The target is an EsaB/YukD family protein from an unclassified Kitasatospora.

Target sequence: MAILTAVPAGHDVCSLTVVGPHGLVDLAAPVTVPVAGLLATFLRYVGGPDATDGDWVLRRLGGAVLDPDGTPMSLGLHDGDVLHALPAALL

Starting nanobody, numbered sequentially along the chain: QLQLVESGGGLVQAGGSMRLSCAASGFVEILSMGWHRQAPGKQRELVAKIQGGATYYDDSVKGRFTISRDNTKNTVYLQMNSLKVEDTAVYYCAAGFIYNFILVTYWGQGTQVTVSS

Structure prediction before any mutation:
């Protein structure tokens, strides 16, 4: 059943898993939304002052840091891709 | 800050009952809450979910498990009756919400449920 009311239906959504030091977050993101930058802001927001040492970055396994303005489409992300989230200070 | 606090797990004999609770705090707006489980050597599977008053149950638990939500406390409950050994798993609370058009699933830490024969 279609129980999601805010996410666009159909083929324009990319399913991603984000792995961080604190656990997993599953995303269903429109292919036109800049997931790296928005998720970095989300991780700061949900972690609060005690959880954050600064900005977060995302990257593929073994890959370069994703452009924070990049979308799933522009970055070539596919359904089932796993991204790793880490504080920028650890780079 | 966001938190999902699970409680109620433990050891129970087959045929018995157990109730899990999951309290959510720090969320501005939660669209759905539910329970998933992961048994050893198996993939995590959805057990029950509640969204906008609608409920969903996996076929293996229909008639035995009941999910409910107390919106005044942002707490979801899973009442598990007639437990079977195959219900043994780590049970995870999950909250679904939208952030800037992204559907996000936030996971709890999990609570062990062990059903002994």
């Amino acid at each position: 059943m279609a129980i999601l009311t805010a996410v666009p239906a159909g083929h324009d959504v990319c399913s991603l898993t984000v792995v961080g030091p604190h656990g997993l977050v599953d995303l269903a993101a429109p292919v036109t939304v800049p997931v790296a930058g928005l998720l970095a802001t989300f991780l700061r927001y949900v972690g609060g002052p005690d959880a954050t040492d600064g900005d977060w970055v995302l990257r593929r396994l073994g890959g370069a840091v994703l452009d924070p303005d990049g979308t799933p489409m522009s970055l070539g992300l596919h359904d089932g891709d796993v991204l790793h989230a880490l504080p920028a200070a650890l780079l | 800050q966001l938190q999902l606090v699970e409680s109620g797990g433990g050891l129970v004999q087959a045929g018995g009952s157990m109730r899990l609770s999951c309290a959510a705090s720090g969320f501005v707006e939660i669209l759905s809450m539910g329970w998933h489980r992961q048994a050893p050597g198996k993939q995590r599977e959805l057990v029950a979910k509640i969204q906008g008053g609608a409920t969903y149950y996996d076929d293996s638990v229909k008639g035995r498990f009941t999910i409910s939500r107390d919106n005044t406390k942002n707490t979801v409950y899973l009442q598990m009756n007639s437990l079977k050994v195959e219900d043994t798993a780590v049970y995870y609370c999950a909250a679904g919400f939208i952030y800037n058009f992204i559907l996000v699933t936030y996971w709890g830490q999990g609570t062990q449920v062990t059903v002994s024969s």

Every structure and binding verdict here comes from computation, not measurement.

## Mutant 1

If Q51I + F101V + L103V is introduced, binding is predicted to weaken, so the starting design remains the reference. Its Q51 hydrogen-bonds to the backbone of target I3, while L103, in CDR3, rests against target L4 and A28. F101 only grazes the surface. Lost bonding or packing may be responsible, but the mutant cannot be placed reliably.

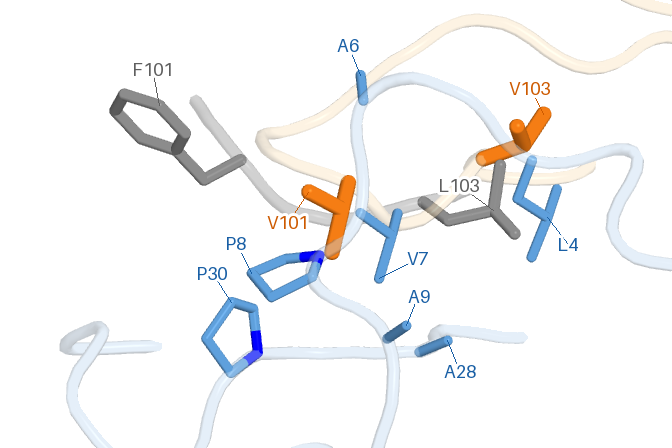
L103V + F101V overlaid on the reference pose, with old side chains gray, new ones orange and target residues, including L4, A28 and P30, blue. Each close-up shows one of several predicted models, with close polar atoms joined by dashes; the description keeps to bonds found in a majority of the models.

## Mutant 2

I'd call N100I + T105L a predicted loser for binding. In the reference, N100 touches target L38, and T105 pairs backbone to backbone with target D26. Leucine could in principle keep that bond, and without a dependable mutant pose the cause stays open.

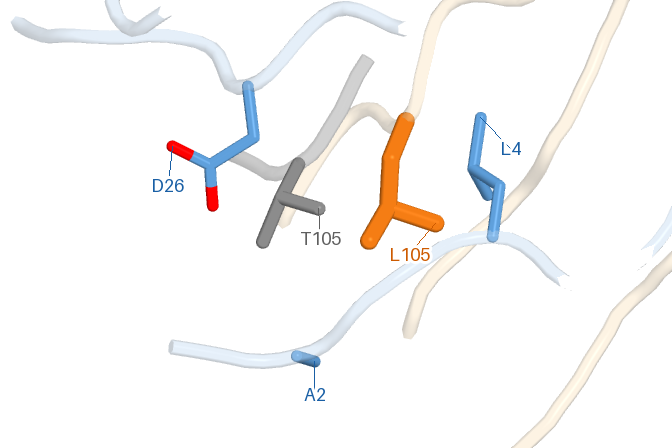
T105L beside target A2, L4 and D26.

## Mutant 3

Against the reference, F97I + Y99M + I102Y loses on predicted affinity. F97 and Y99 make little or no contact, whereas I102 nestles among target L27, A29, V33 and L38. Tyrosine may be too large for that hydrophobic patch, though no trustworthy pose confirms it.

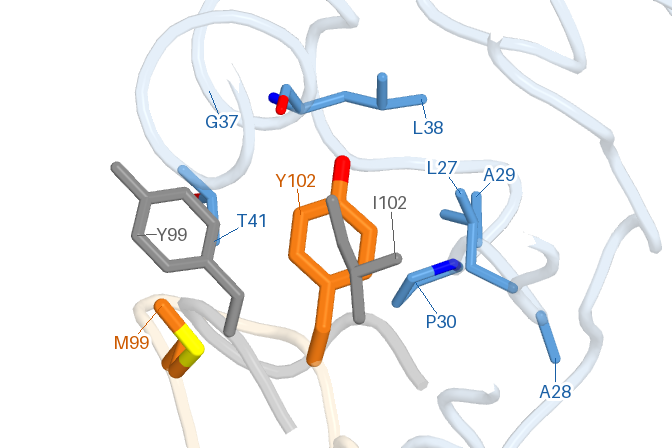
I102Y + Y99M near target L27, A29, L38 and T41.

## Mutant 4

V104K is compared with the reference, and its computed binding is judged worse. Valine lies against target V25 and L27, while the lysine mutant finds no clear placement. Burying a charge among these nonpolar side chains is probably costly.

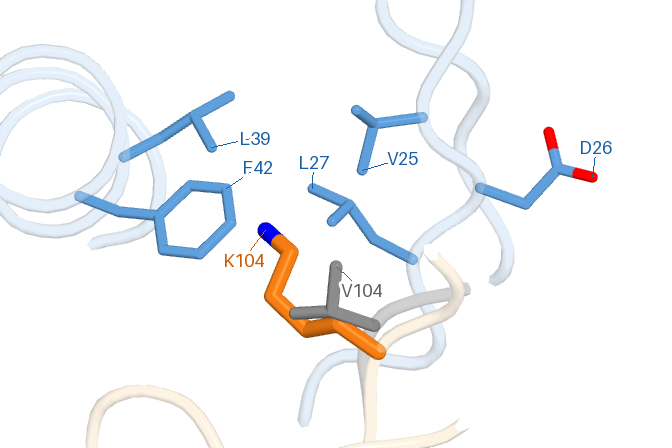
V104K overlaid on the reference pose near target V25, L27 and F42.

## Mutant 5

The mutant F101G + V104I is classified as affinity-enhancing in the prediction and becomes the reference. I104 keeps target V25 and L27 and, one carbon larger, also reaches target F42. G101, like the phenylalanine before it, only skims the surface. Fuller hydrophobic packing is a plausible cause, although neither mutation is tested alone.

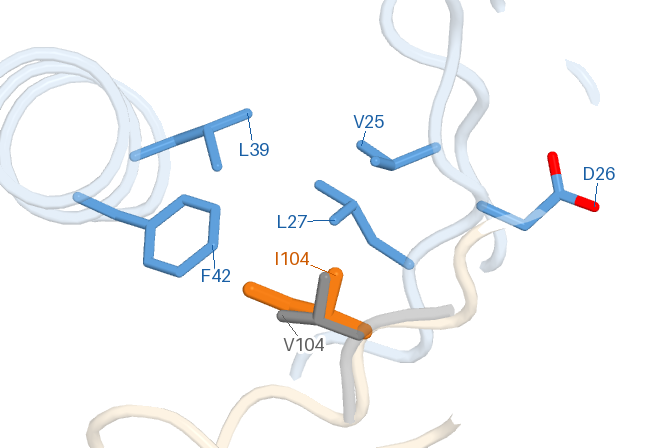
V104I with target V25, L27 and F42.

## Mutant 6

With G96D + I98A, binding is expected to weaken sharply. These CDR3 residues only brush target L4 and A6 in the reference, and the mutant has no reliable pose. Such light contacts do not explain the loss; a change in loop shape might.

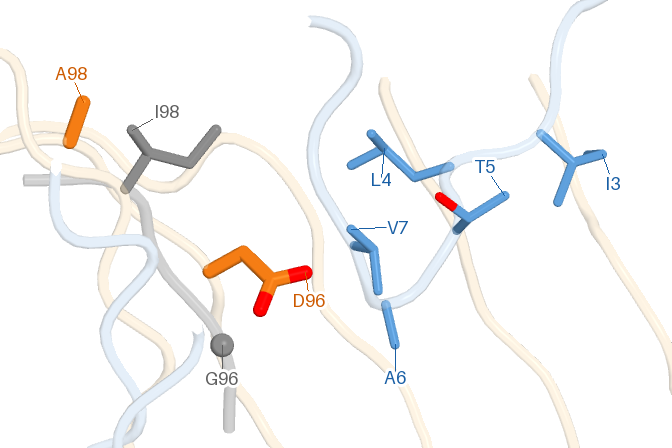
G96D + I98A beside target residues I3 through V7.

## Mutant 7

I'd call G101Y + T105Y a heavy loser in predicted binding. G101 sits loosely by target V7, P8, A28 and P30, and T105 holds the backbone bond to target D26. Either new ring could crowd the interface, and no convincing complex emerges.

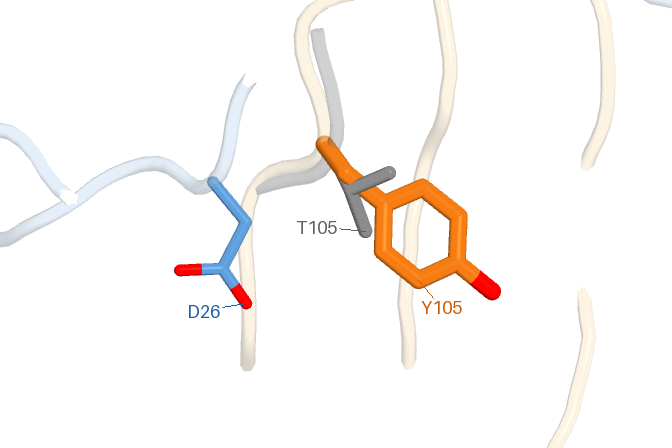
T105Y overlaid on the reference pose beside target D26.

## Mutant 8

Against the reference, T105Y alone loses badly on modelled affinity. Again no pose is dependable, so this mutation suffices for a large loss without G101Y. A bulky side chain may prevent the close approach needed for backbone pairing with target D26.

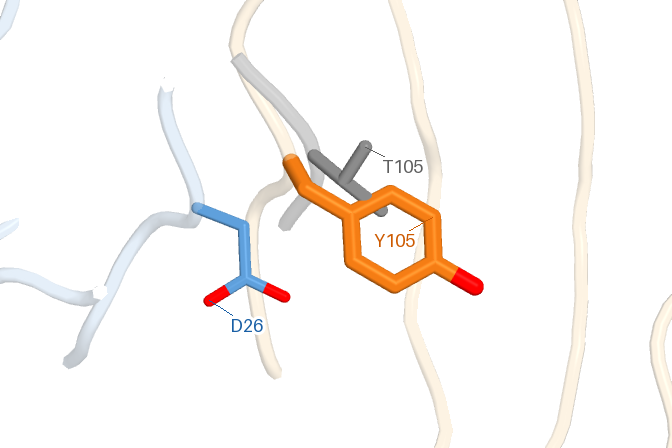
T105Y next to target D26.

## Mutant 9

Y99E is weighed against the reference, and its predicted binding is judged better, so it is carried forward. Tyrosine leans on target L38 and F42. In a shifted pose, glutamate instead meets the target helix at T41 and Y45, hydrogen-bonding to Y45 and forming a salt bridge with R44. Binder N100 trades target L38 for a hydrogen bond to T41, and binder I102 moves from target A29 and V33 to P30. The new polar pairings likely drive the gain.

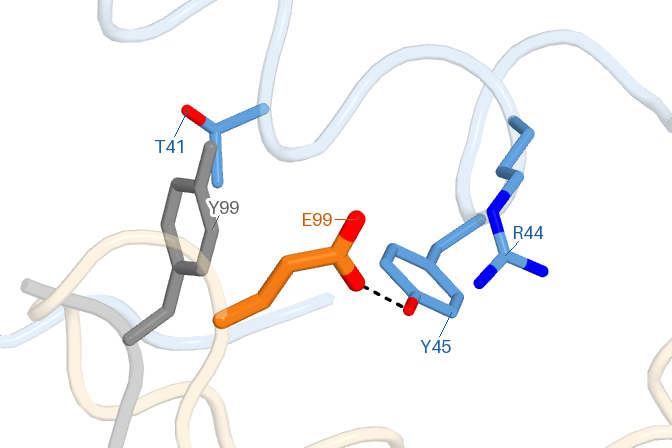
Y99E with target T41, R44 and Y45, the old binder overlaid on the new pose.

## Mutant 10

The prediction classes E29D + I30A as affinity-enhancing, and both mutations join the reference. Neither CDR1 position holds a steady target contact before or after. Elsewhere, binder H36 and A94 gain target I3, binder I102 returns from target P30 to A29, and some packing against target T41 disappears. The benefit seems indirect, and these contacts do not settle its cause.

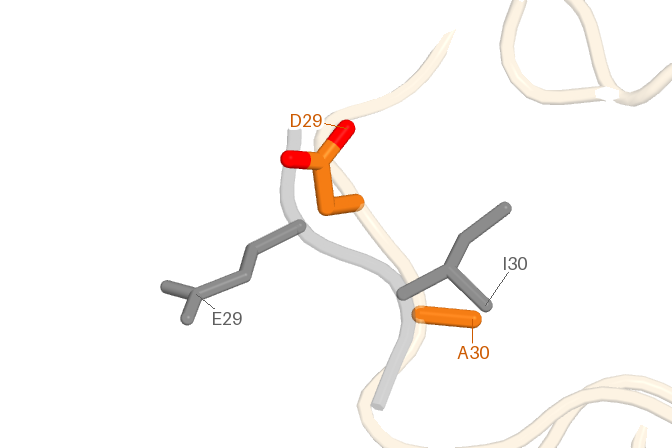
E29D + I30A, with no target residue close enough to draw.

## Mutant 11

If L31I is introduced, modelled binding weakens. Leucine in CDR1 lightly touches target L4, and isoleucine loses that touch. Binder H36 and A94 also release target I3, although binder I98 gains target A6. Branching nearer the backbone may disturb the fit against the target's N-terminal segment.

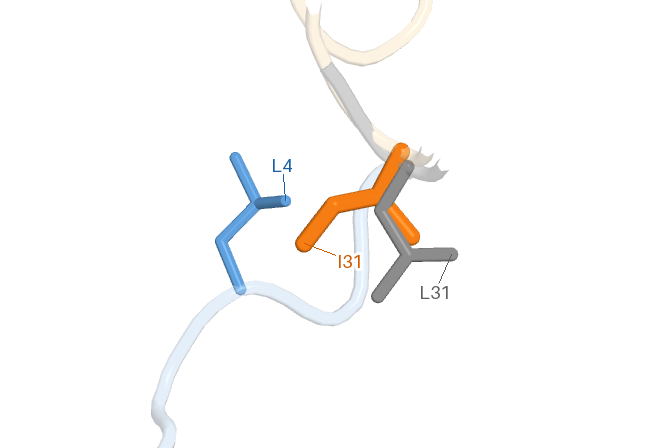
L31I near target L4.

## Mutant 12

I'd call A94T + L103F + I104Q a predicted loser by a wide margin. In the reference, A94 touches target I3, L103 covers target L4, A6, P8 and A28, and I104 contacts target V25, L27 and Y45. Polar glutamine in that hydrophobic site is one suspect, but the mutant's placement is uncertain and any of the three could contribute.

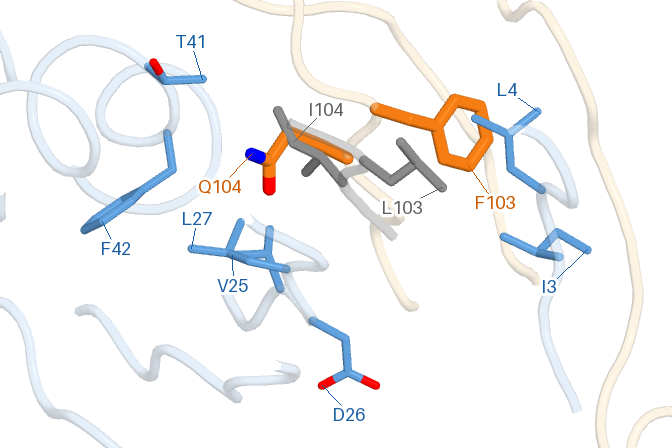
L103F + I104Q overlaid on the reference pose near target L4, V25 and L27.

## Mutant 13

Against the reference, I104H loses heavily on predicted affinity. Isoleucine's fit against target V25, L27 and Y45 gives way to no credible pose. Together with the lysine result, this suggests that the site prefers an aliphatic side chain to a polar one.

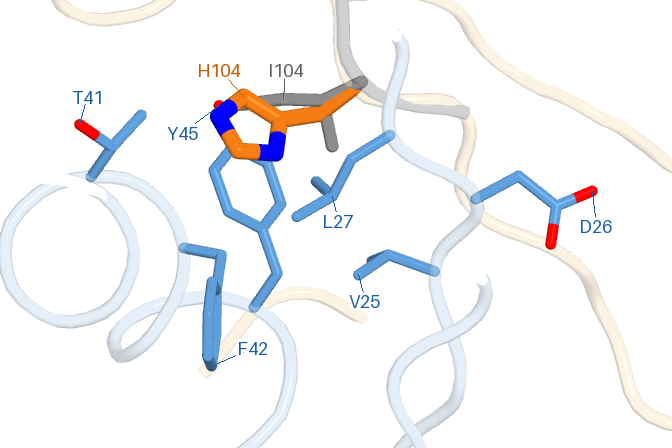
I104H overlaid on the reference pose among target V25, L27 and Y45.

## Mutant 14

F97P is set against the reference, and its computed binding is judged far worse. By this stage, binder F97 rests on target Y45. Proline removes the aromatic ring and constrains the CDR3 backbone. Either could matter, and the mutant's pose is too uncertain to tell.

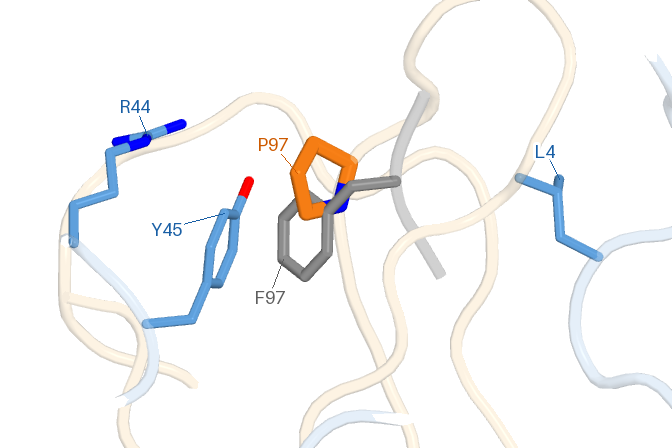
F97P overlaid on the reference pose near target L4, R44 and Y45.

## Mutant 15

The mutant M33E + Y56E + L103Y is predicted to be affinity-enhancing and becomes the reference. Y103 keeps leucine's backbone bond to target A28 and contact with P8, but otherwise packs against target T5 and V7. Binder position 33 shifts its faint contact from target I3 to L4, and position 56 makes no steady contact.

Binder S32 and K49 gain hydrogen bonds to target T5 and the L4 backbone, respectively. Binder H36 and A94 lose target I3, and binder L2 loses target R44. A better grip on the target's N-terminal segment may explain the gain, but no single mutation can take the credit.

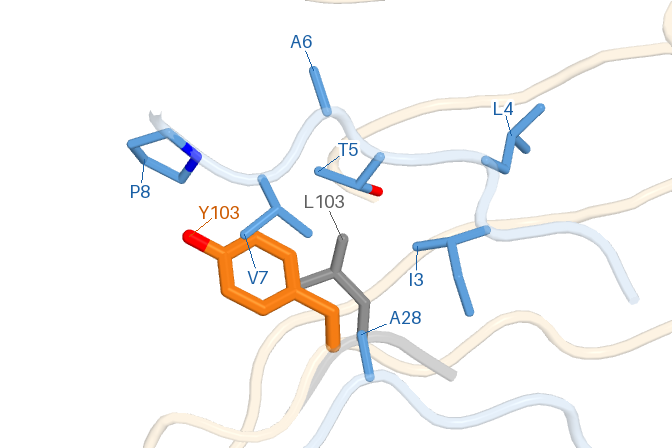
L103Y with target T5, V7, P8 and A28.

## Mutant 16

If S32I + E99P is introduced, binding is predicted to fall steeply. S32 hydrogen-bonds to target T5, and E99 pairs with target R44 and Y45. Neither replacement side chain can make those bonds, which may be why no reliable complex appears.

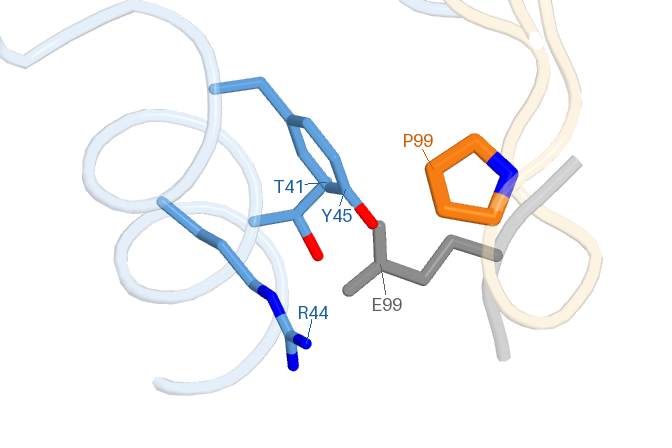
E99P beside target T41, R44 and Y45.

## Mutant 17

I'd call S32Y + G96L + Y103V a major loser for modelled binding. The pose shifts, and neither Y32 nor L96 holds a steady contact, so serine's bonds to target T5 are gone. V103 keeps the backbone bond to target A28 but gives up T5, V7 and P8. Binder K49 and Q51 also lose contacts with target L4 and T5. New contacts from binder N100 and Y106 apparently cannot offset the loosened N-terminal segment.

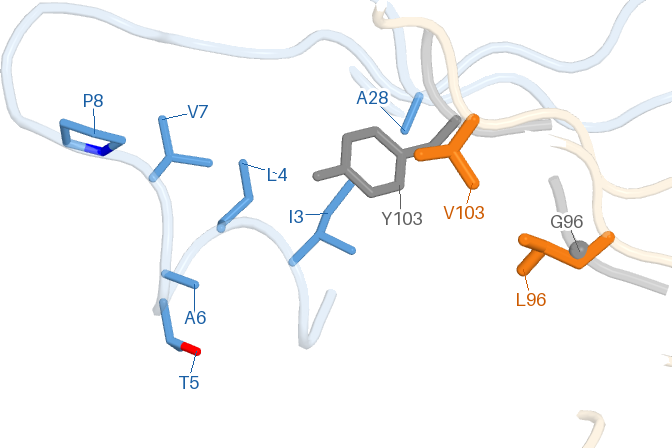
Y103V + G96L near target L4, T5, V7, P8 and A28.

## What the predictions favor

The best design is mutant 15: QLQLVESGGGLVQAGGSMRLSCAASGFVDALSEGWHRQAPGKQRELVAKIQGGATEYDDSVKGRFTISRDNTKNTVYLQMNSLKVEDTAVYYCAAGFIENGIYITYWGQGTQVTVSS

It carries E29D + I30A + M33E + Y56E + Y99E + F101G + L103Y + V104I. Its interface is modelled with confidence, and it is predicted to bind far better than the start.

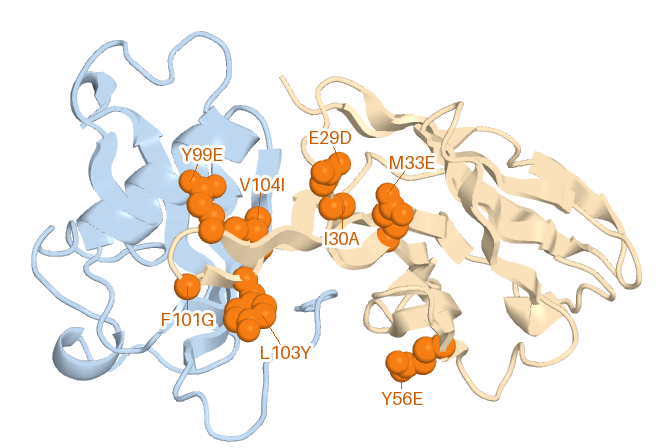
The final complex, with the target pale blue, the binder pale orange and side chains that differ from the start as orange spheres.

The predictions favor a CDR3 that pairs with the target's strand, through backbone bonds from binder 103 and 105 to target A28 and D26. Aliphatic side chains at binder 102 and 104 cover the hydrophobic surface around target V25, L27 and A29, and framework W107 adds a hydrogen bond to target D26.

On the target helix, they favor glutamate at binder 99 facing target R44 and Y45, with the binder's aromatic F97 and Y106 also against Y45. The target's N-terminal segment is held by the binder's polar S32, K49 and Q51, along with packing from L31, I98 and Y103.

They disfavor lysine or histidine at binder 104, tyrosine at 105, proline at 97 and isoleucine at 31, each unfavorable alone. Replacing binder G96 or enlarging S32 also looks risky, though that evidence comes only from combined mutations.